# Side-chain swaps in a nanobody against a Pseudomonas oxidase-family protein

The target is a pyridoxamine 5'-phosphate oxidase family protein from Pseudomonas.

Target sequence: MIEITADMEVIIKQAILSSVVTFNENGTPNVSLKASLTVVSGGLYFIDIASPQTILNLRLNPAVEINVIDITQRRGYRFKGRALILLSNEDEFLVIANWVRAANGPEHPVHHVIKIEATSITPLLSPARVYGQSSSKSK

Starting nanobody, numbered sequentially rather than by an antibody scheme: QVQLQESGGGLVQAGGSLRLSCAVSGIDVKYLAMYWYRQAPGKQRELVAIIYVFGRTEYADSAKGRFTISRDNTKNTVYLQMDNLKPEDTAVYYCNADIFKTDYWGQGTQVTVSS

The two are predicted to dock like this:
Amino acid sequence: MIEITADMEVIIKQAILSSVVTFNENGTPNVSLKASLTVVSGGLYFIDIASPQTILNLRLNPAVEINVIDITQRRGYRFKGRALILLSNEDEFLVIANWVRAANGPEHPVHHVIKIEATSITPLLSPARVYGQSSSKSK
Amino acid sequence: QVQLQESGGGLVQAGGSLRLSCAVSGIDVKYLAMYWYRQAPGKQRELVAIIYVFGRTEYADSAKGRFTISRDNTKNTVYLQMDNLKPEDTAVYYCNADIFKTDYWGQGTQVTVSS
């Protein structure tokens, strides 16, 4: 299991969306977009509200890939690993459900909380940054 | 809505102690990782202590052995016990939590340590 670094947390926090890739039963890809990718005590999580195909897929095959990109910095991370669908009485579920309700109101739905056990994390960089062209963001 | 409010700052002689409080509303404090930061005049804000959601704590080198972060779930409050205070601990102290993409900060409380 690979640790989530501070830089990864920064990127996750600054990104608007992440893509969550799962496998359909017939082996074709399924992609859903999630605004909820977050880190809690070094663990990586997202919330599902209305992606029944993603949840179906993960119950049959827990293999998952998540890409997150900070468009401003033109970089991000690819997380590959295994998904765990948390039970609603688990501590991490309760933390994240309470975060959702504190941020969005007490009636905001929280159907599933998914923990990602990353097995591989790869930086995603724009080609210009790879070839030695640094960002000229001087702030 | 989540709000944080610090209290307990003041003027103290070197070698003395203070306990800072961070009252939390809008969410039970047991669901938060809570951070104490400080900012001295002319310096950048620096991390002092962390208490993670499940209770593990971490401290900056300058705070280890002198400061203790703790949480009281019944009062919905996080504390920073500061012992053996030194003039270089003089700063505005802030409590902080983040939830998803939103940072929540208190207003800050001034700690002044005279020699």

None of these binders has been made or assayed; all structures and binding effects are predictions.

## CDR3 and CDR2 contacts

Step 1 is p.Ile99Leu, in the binder's CDR3, where isoleucine rests against the target's Trp99. The variant shows greatly reduced predicted binding, so the starting design remains the parent. No reliable binding pose emerges. Leucine is equally hydrophobic but branches farther from the backbone, so shape may matter here.

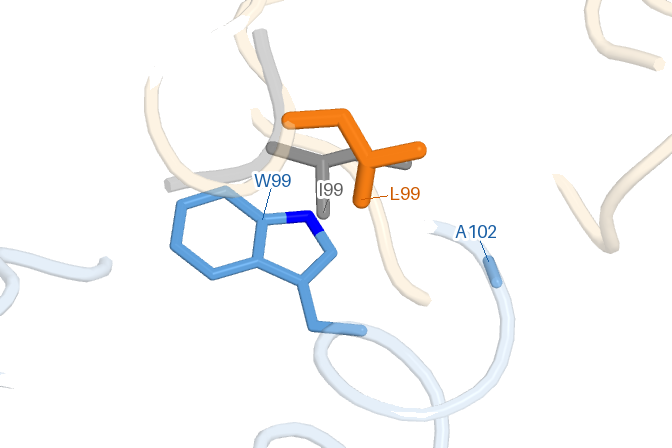
The p.Ile99Leu swap beside target Trp99 and Ala102, with the old side chain gray, the new one orange and target residues blue. Here and below, any dashes link polar atoms that lie close in one sampled model; only those that persist from model to model count as bonds in the text.

Step 2, p.Phe54Val, replaces a CDR2 ring lying against target Ser41, Asp91, Glu92 and Val95. Predicted affinity weakens sharply, and the swap is dropped. The binder cannot be placed with confidence; valine is probably too small to span this patch.

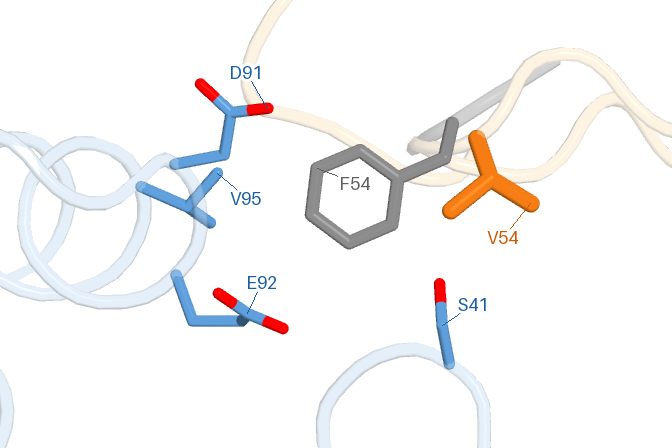
The p.Phe54Val variant laid onto the parent's pose, with target Ser41, Asp91, Glu92 and Val95.

Step 3, p.Tyr52Glu, changes a CDR2 residue that only grazes target Ser41. Relative to the parent, this is a better predicted binder, and it becomes the new parent. Glutamate grazes the same serine, so the contacts do not explain the gain.

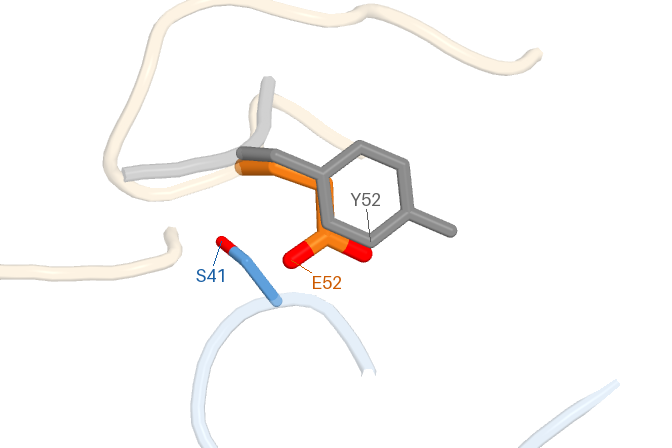
The p.Tyr52Glu swap beside target Ser41.

## CDR1 at the target helix

Step 4 examines p.Tyr31Leu. This CDR1 tyrosine covers Leu94, Val95 and Asn98 on a target helix and makes a backbone hydrogen bond with target Trp99. Predicted binding is greatly diminished, and the parent stands. The pose becomes uncertain, perhaps because branched leucine fits the helix surface less well than a flat ring.

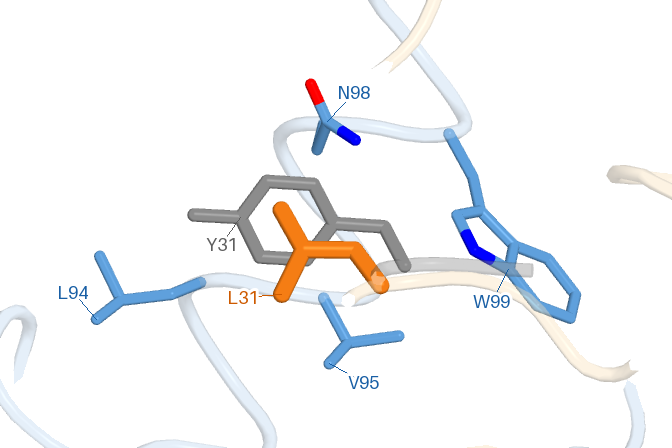
The p.Tyr31Leu swap with target Leu94, Val95, Asn98 and Trp99.

Step 5 is p.Leu32Ile, next door, where leucine just brushes target Trp99. The variant shows much poorer modelled binding and is set aside. Isoleucine keeps that light touch, while binder Phe100 gains contact with target Ser36 and binder Lys101 a hydrogen bond to the target's Ala35 backbone. These additions leave the loss unexplained.

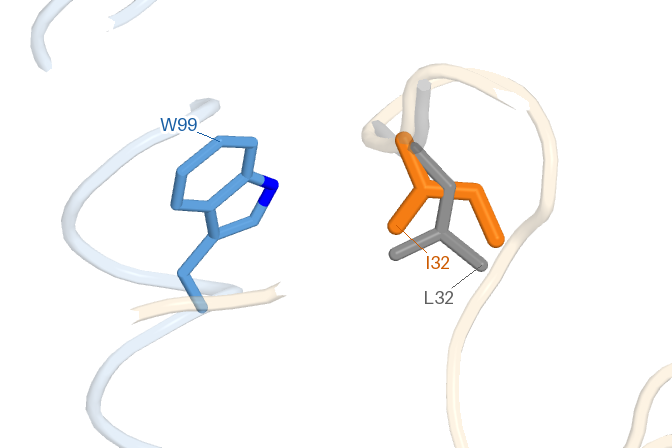
The p.Leu32Ile swap beside target Trp99.

## Backbone bonds and hydrophobic surfaces

Step 6, p.Lys101Arg, alters a CDR3 lysine that hydrogen-bonds to the backbone of target Ile12 and Ala15 and lies along target Lys13. Predicted affinity weakens, so lysine stays. Arginine preserves those contacts and adds backbone bonds to target Lys13 and Ala35. Its bulkier tip may fit less comfortably; more hydrogen bonds need not mean a better design.

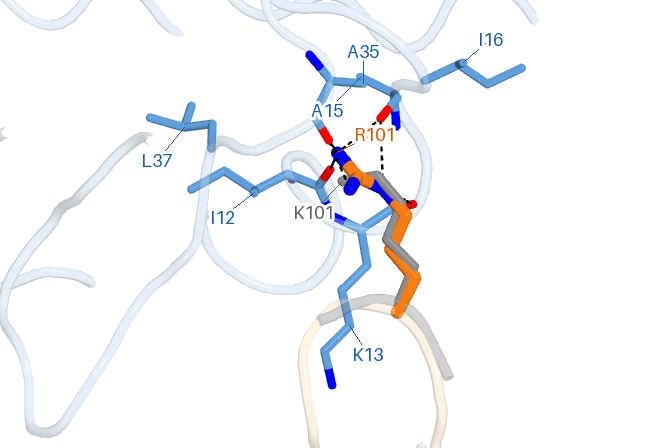
The p.Lys101Arg swap among target Ile12, Lys13, Ala15, Ile16, Ala35 and Leu37.

Step 7, p.Val53Ile, enlarges a CDR2 side chain that sits against target Val95. This makes a far poorer predicted binder than the parent and is discarded. No dependable pose is found, suggesting a close fit with little room for another carbon.

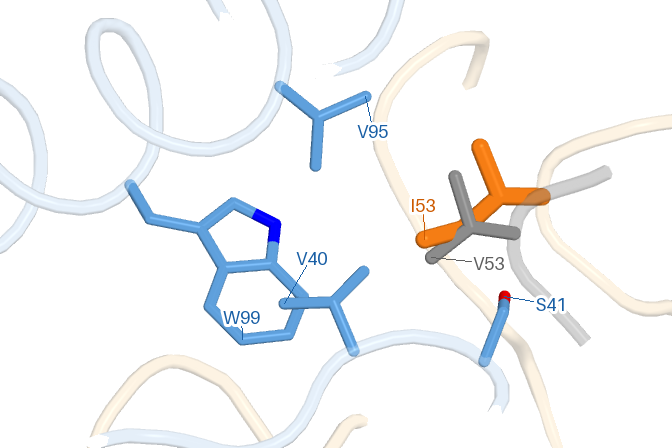
The p.Val53Ile swap with target Val40, Ser41, Val95 and Trp99.

Step 8 examines p.Tyr31Gly/p.Asp103Tyr. Binder Tyr31 covers target Leu94, Val95 and Asn98, while Asp103 in CDR3 forms a salt bridge with target Lys13. Predicted binding falls steeply, and neither swap is kept. The complex has no trustworthy arrangement. Losing either the ring or the charge pair could be responsible.

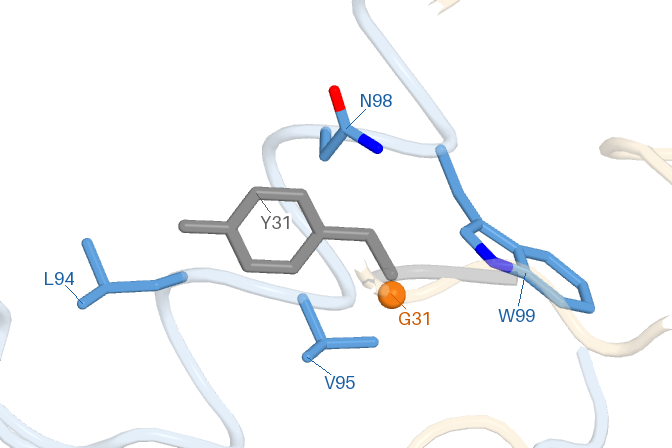
The p.Tyr31Gly swap with target Leu94, Val95, Asn98 and Trp99.

Step 9, p.Val53Ala/p.Asp103Gly, shortens the binder residues that meet target Val95 and Lys13, respectively. The variant shows greatly reduced predicted binding, leaving the parent in place. Again the pose is unresolved. Alanine offers less hydrophobic surface and glycine cannot form a salt bridge, but their effects cannot be separated.

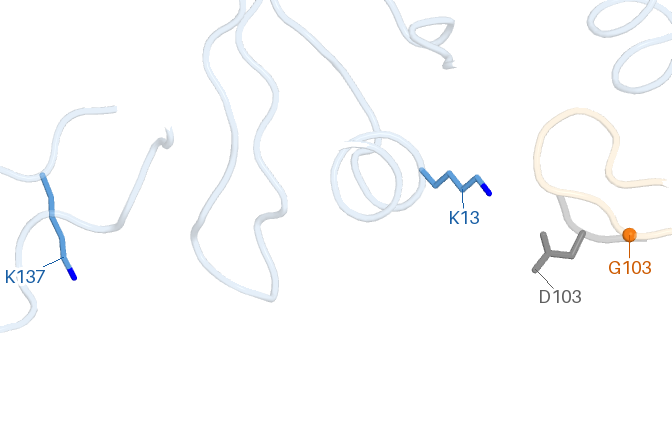
The p.Asp103Gly swap with target Lys13 and Lys137.

Step 10, p.Phe100Ile, replaces a CDR3 ring touching target Thr38 and Ile47, both on strands, and the helical Trp99 and Val100. Expected affinity drops sharply, so phenylalanine stays. Isoleucine retains the helix contacts but loses both strand residues. The larger ring probably matters because it bridges the two surfaces.

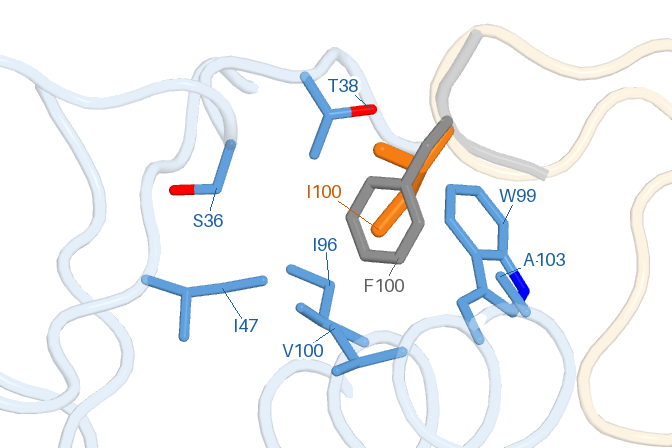
The p.Phe100Ile swap with target residues including Thr38, Ile47, Trp99 and Val100.

## CDR1 and the target's lysines

Step 11 is p.Tyr31Phe/p.Met34Ile, both in CDR1. Tyr31 lies on the target helix, whereas Met34 has no lasting target contact. The pair makes a better predicted binder and becomes the parent. Phe31 keeps the contacts with target Leu94, Val95 and Asn98 and the backbone bond with Trp99, so the hydroxyl appears dispensable. Ile34 also lacks steady contact, and neither swap can be credited alone.

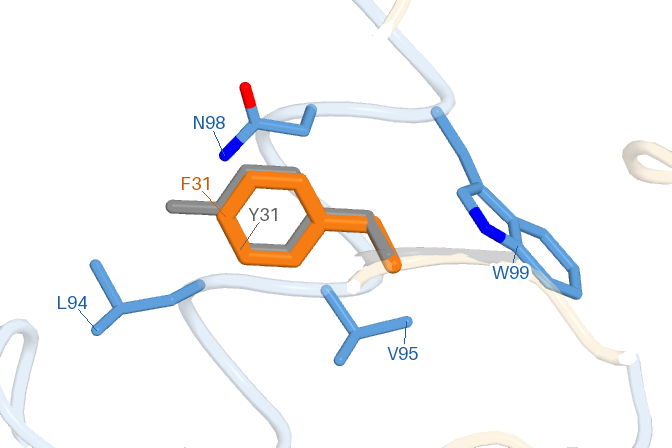
The p.Tyr31Phe swap with target Leu94, Val95, Asn98 and Trp99.

Step 12 examines p.Tyr35His, at a CDR1 position in glancing contact with target Lys139. Predicted binding is essentially unaffected, and the parent is retained. Histidine makes no consistent target contact, suggesting that the original touch contributes little.

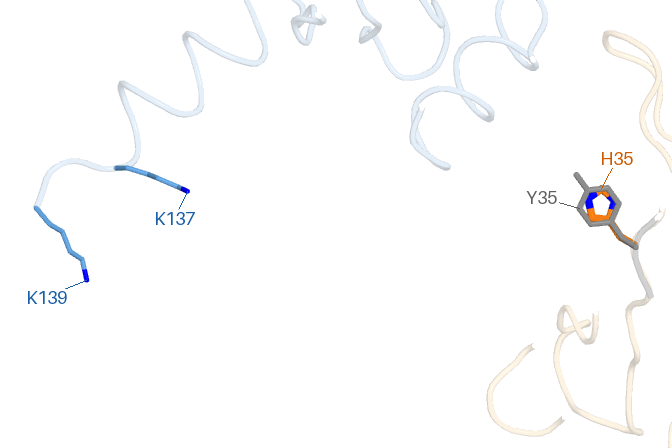
The p.Tyr35His swap with target Lys137 and Lys139.

Step 13 is p.Glu52Asn/p.Asn96Glu. Binder Glu52 skims target Ser41, and Asn96 in CDR3 hydrogen-bonds to target Lys139. The variant shows far weaker predicted binding and is not carried forward. Although glutamate could in principle pair with that lysine, no convincing pose forms, and either swap could be the cause.

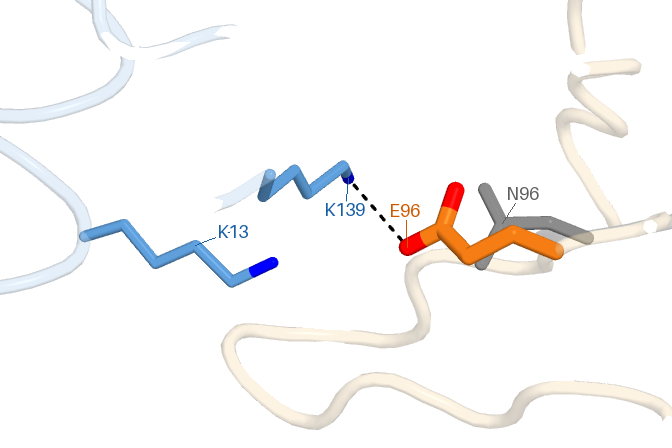
The p.Asn96Glu swap with target Lys13 and Lys139.

Step 14, p.Asp98Pro, replaces a CDR3 aspartate that forms salt bridges with target Lys13 and Lys139 in the parent. Predicted affinity improves, and this design becomes the parent. Proline gives up both bridges and only lightly touches target Lys13 and Trp99. The contacts do not account for the gain, though proline's restricted backbone may hold CDR3 in a suitable shape.

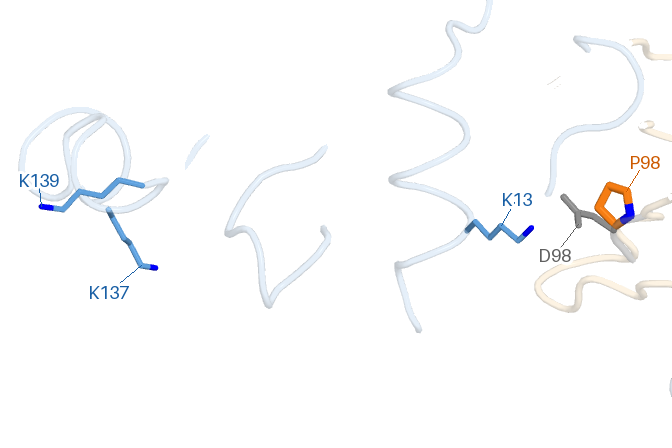
The p.Asp98Pro swap with target Lys13, Lys137 and Lys139.

## Around target Trp99

Step 15, p.Leu32Tyr, returns to the binder leucine that brushes target Trp99. This is a far poorer predicted binder than the parent, so leucine stays. Its placement on the target is uncertain. With isoleucine also faring badly, Leu32 may help shape CDR1 despite its slight contact.

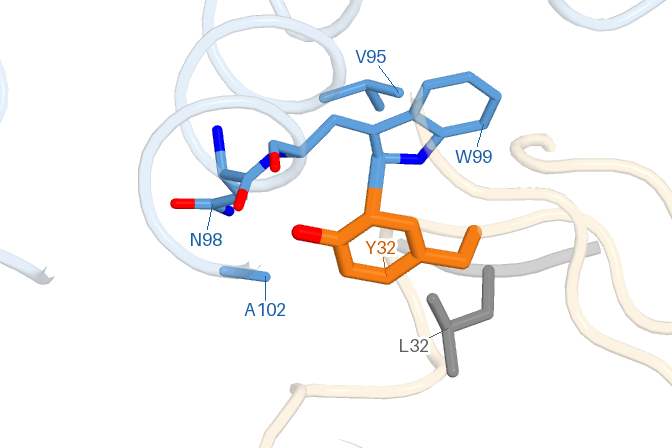
The p.Leu32Tyr swap with target Val95, Asn98, Trp99 and Ala102.

Step 16 examines p.Phe31Asp/p.Ile99Leu. Binder Phe31 covers target Leu94, Val95 and Asn98, and binder Ile99 meets target Trp99. Predicted binding is diminished, and the parent stands. Asp31 loses target Leu94, keeps the other contacts and adds a hydrogen bond to Asn98, while binder Ile27 shifts from target Asn98 to Ala102. Leu99 still reaches the tryptophan, so leucine can be accommodated in this background. Reduced helix coverage may contribute to the loss, but the pair does not isolate it.

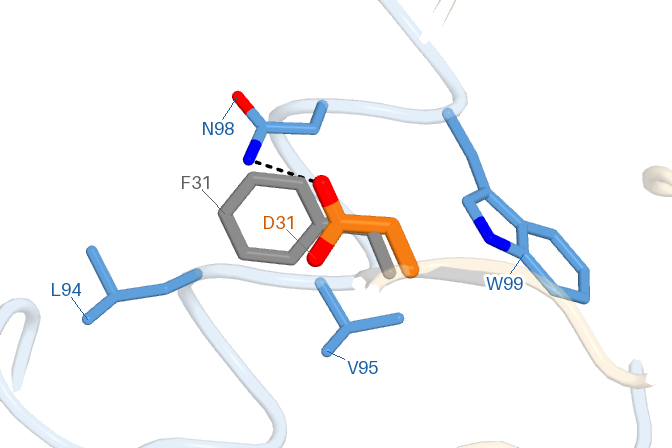
The p.Phe31Asp swap with target Leu94, Val95, Asn98 and Trp99.

## What the target asks of a binder

The best design carries p.Tyr31Phe/p.Met34Ile/p.Tyr52Glu/p.Asp98Pro. It is predicted to bind far better than the starting nanobody, with a confidently modelled interface.

Final sequence: QVQLQESGGGLVQAGGSLRLSCAVSGIDVKFLAIYWYRQAPGKQRELVAIIEVFGRTEYADSAKGRFTISRDNTKNTVYLQMDNLKPEDTAVYYCNAPIFKTDYWGQGTQVTVSS

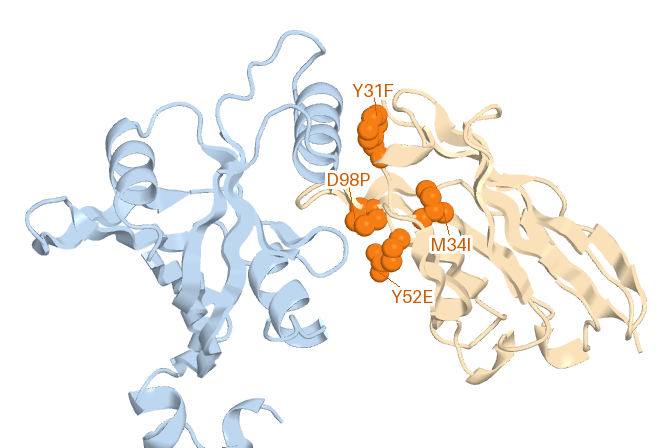
The whole final complex, with the target pale blue, the binder pale orange and side chains that differ from the start as orange spheres.

The predictions favor closely fitted hydrophobic side chains along the target helix. Binder positions 31, 54 and 100 suit aromatic rings: Phe31 over target Leu94, Val95 and Asn98; Phe54 across Ser41, Asp91, Glu92 and Val95; and Phe100 linking Thr38 and Ile47 to Trp99 and Val100. Binder Val53 fits against target Val40 and Val95, binder Ile99 against target Trp99, and binder Ile27 against target Asn98.

Near target Lys13, they favor binder Lys101 for its bonds to the Ile12 and Ala15 backbone. The binder's Asp103 salt bridge persists too, although its value is never tested alone. Glutamate at binder position 52 and proline at 98 are preferred despite little direct contact.

The predictions argue against exchanging the three rings for smaller side chains, or assuming that similar residues are interchangeable at binder positions 32, 53, 99 and 101. Here, a good fit appears to count for more than additional polar contacts.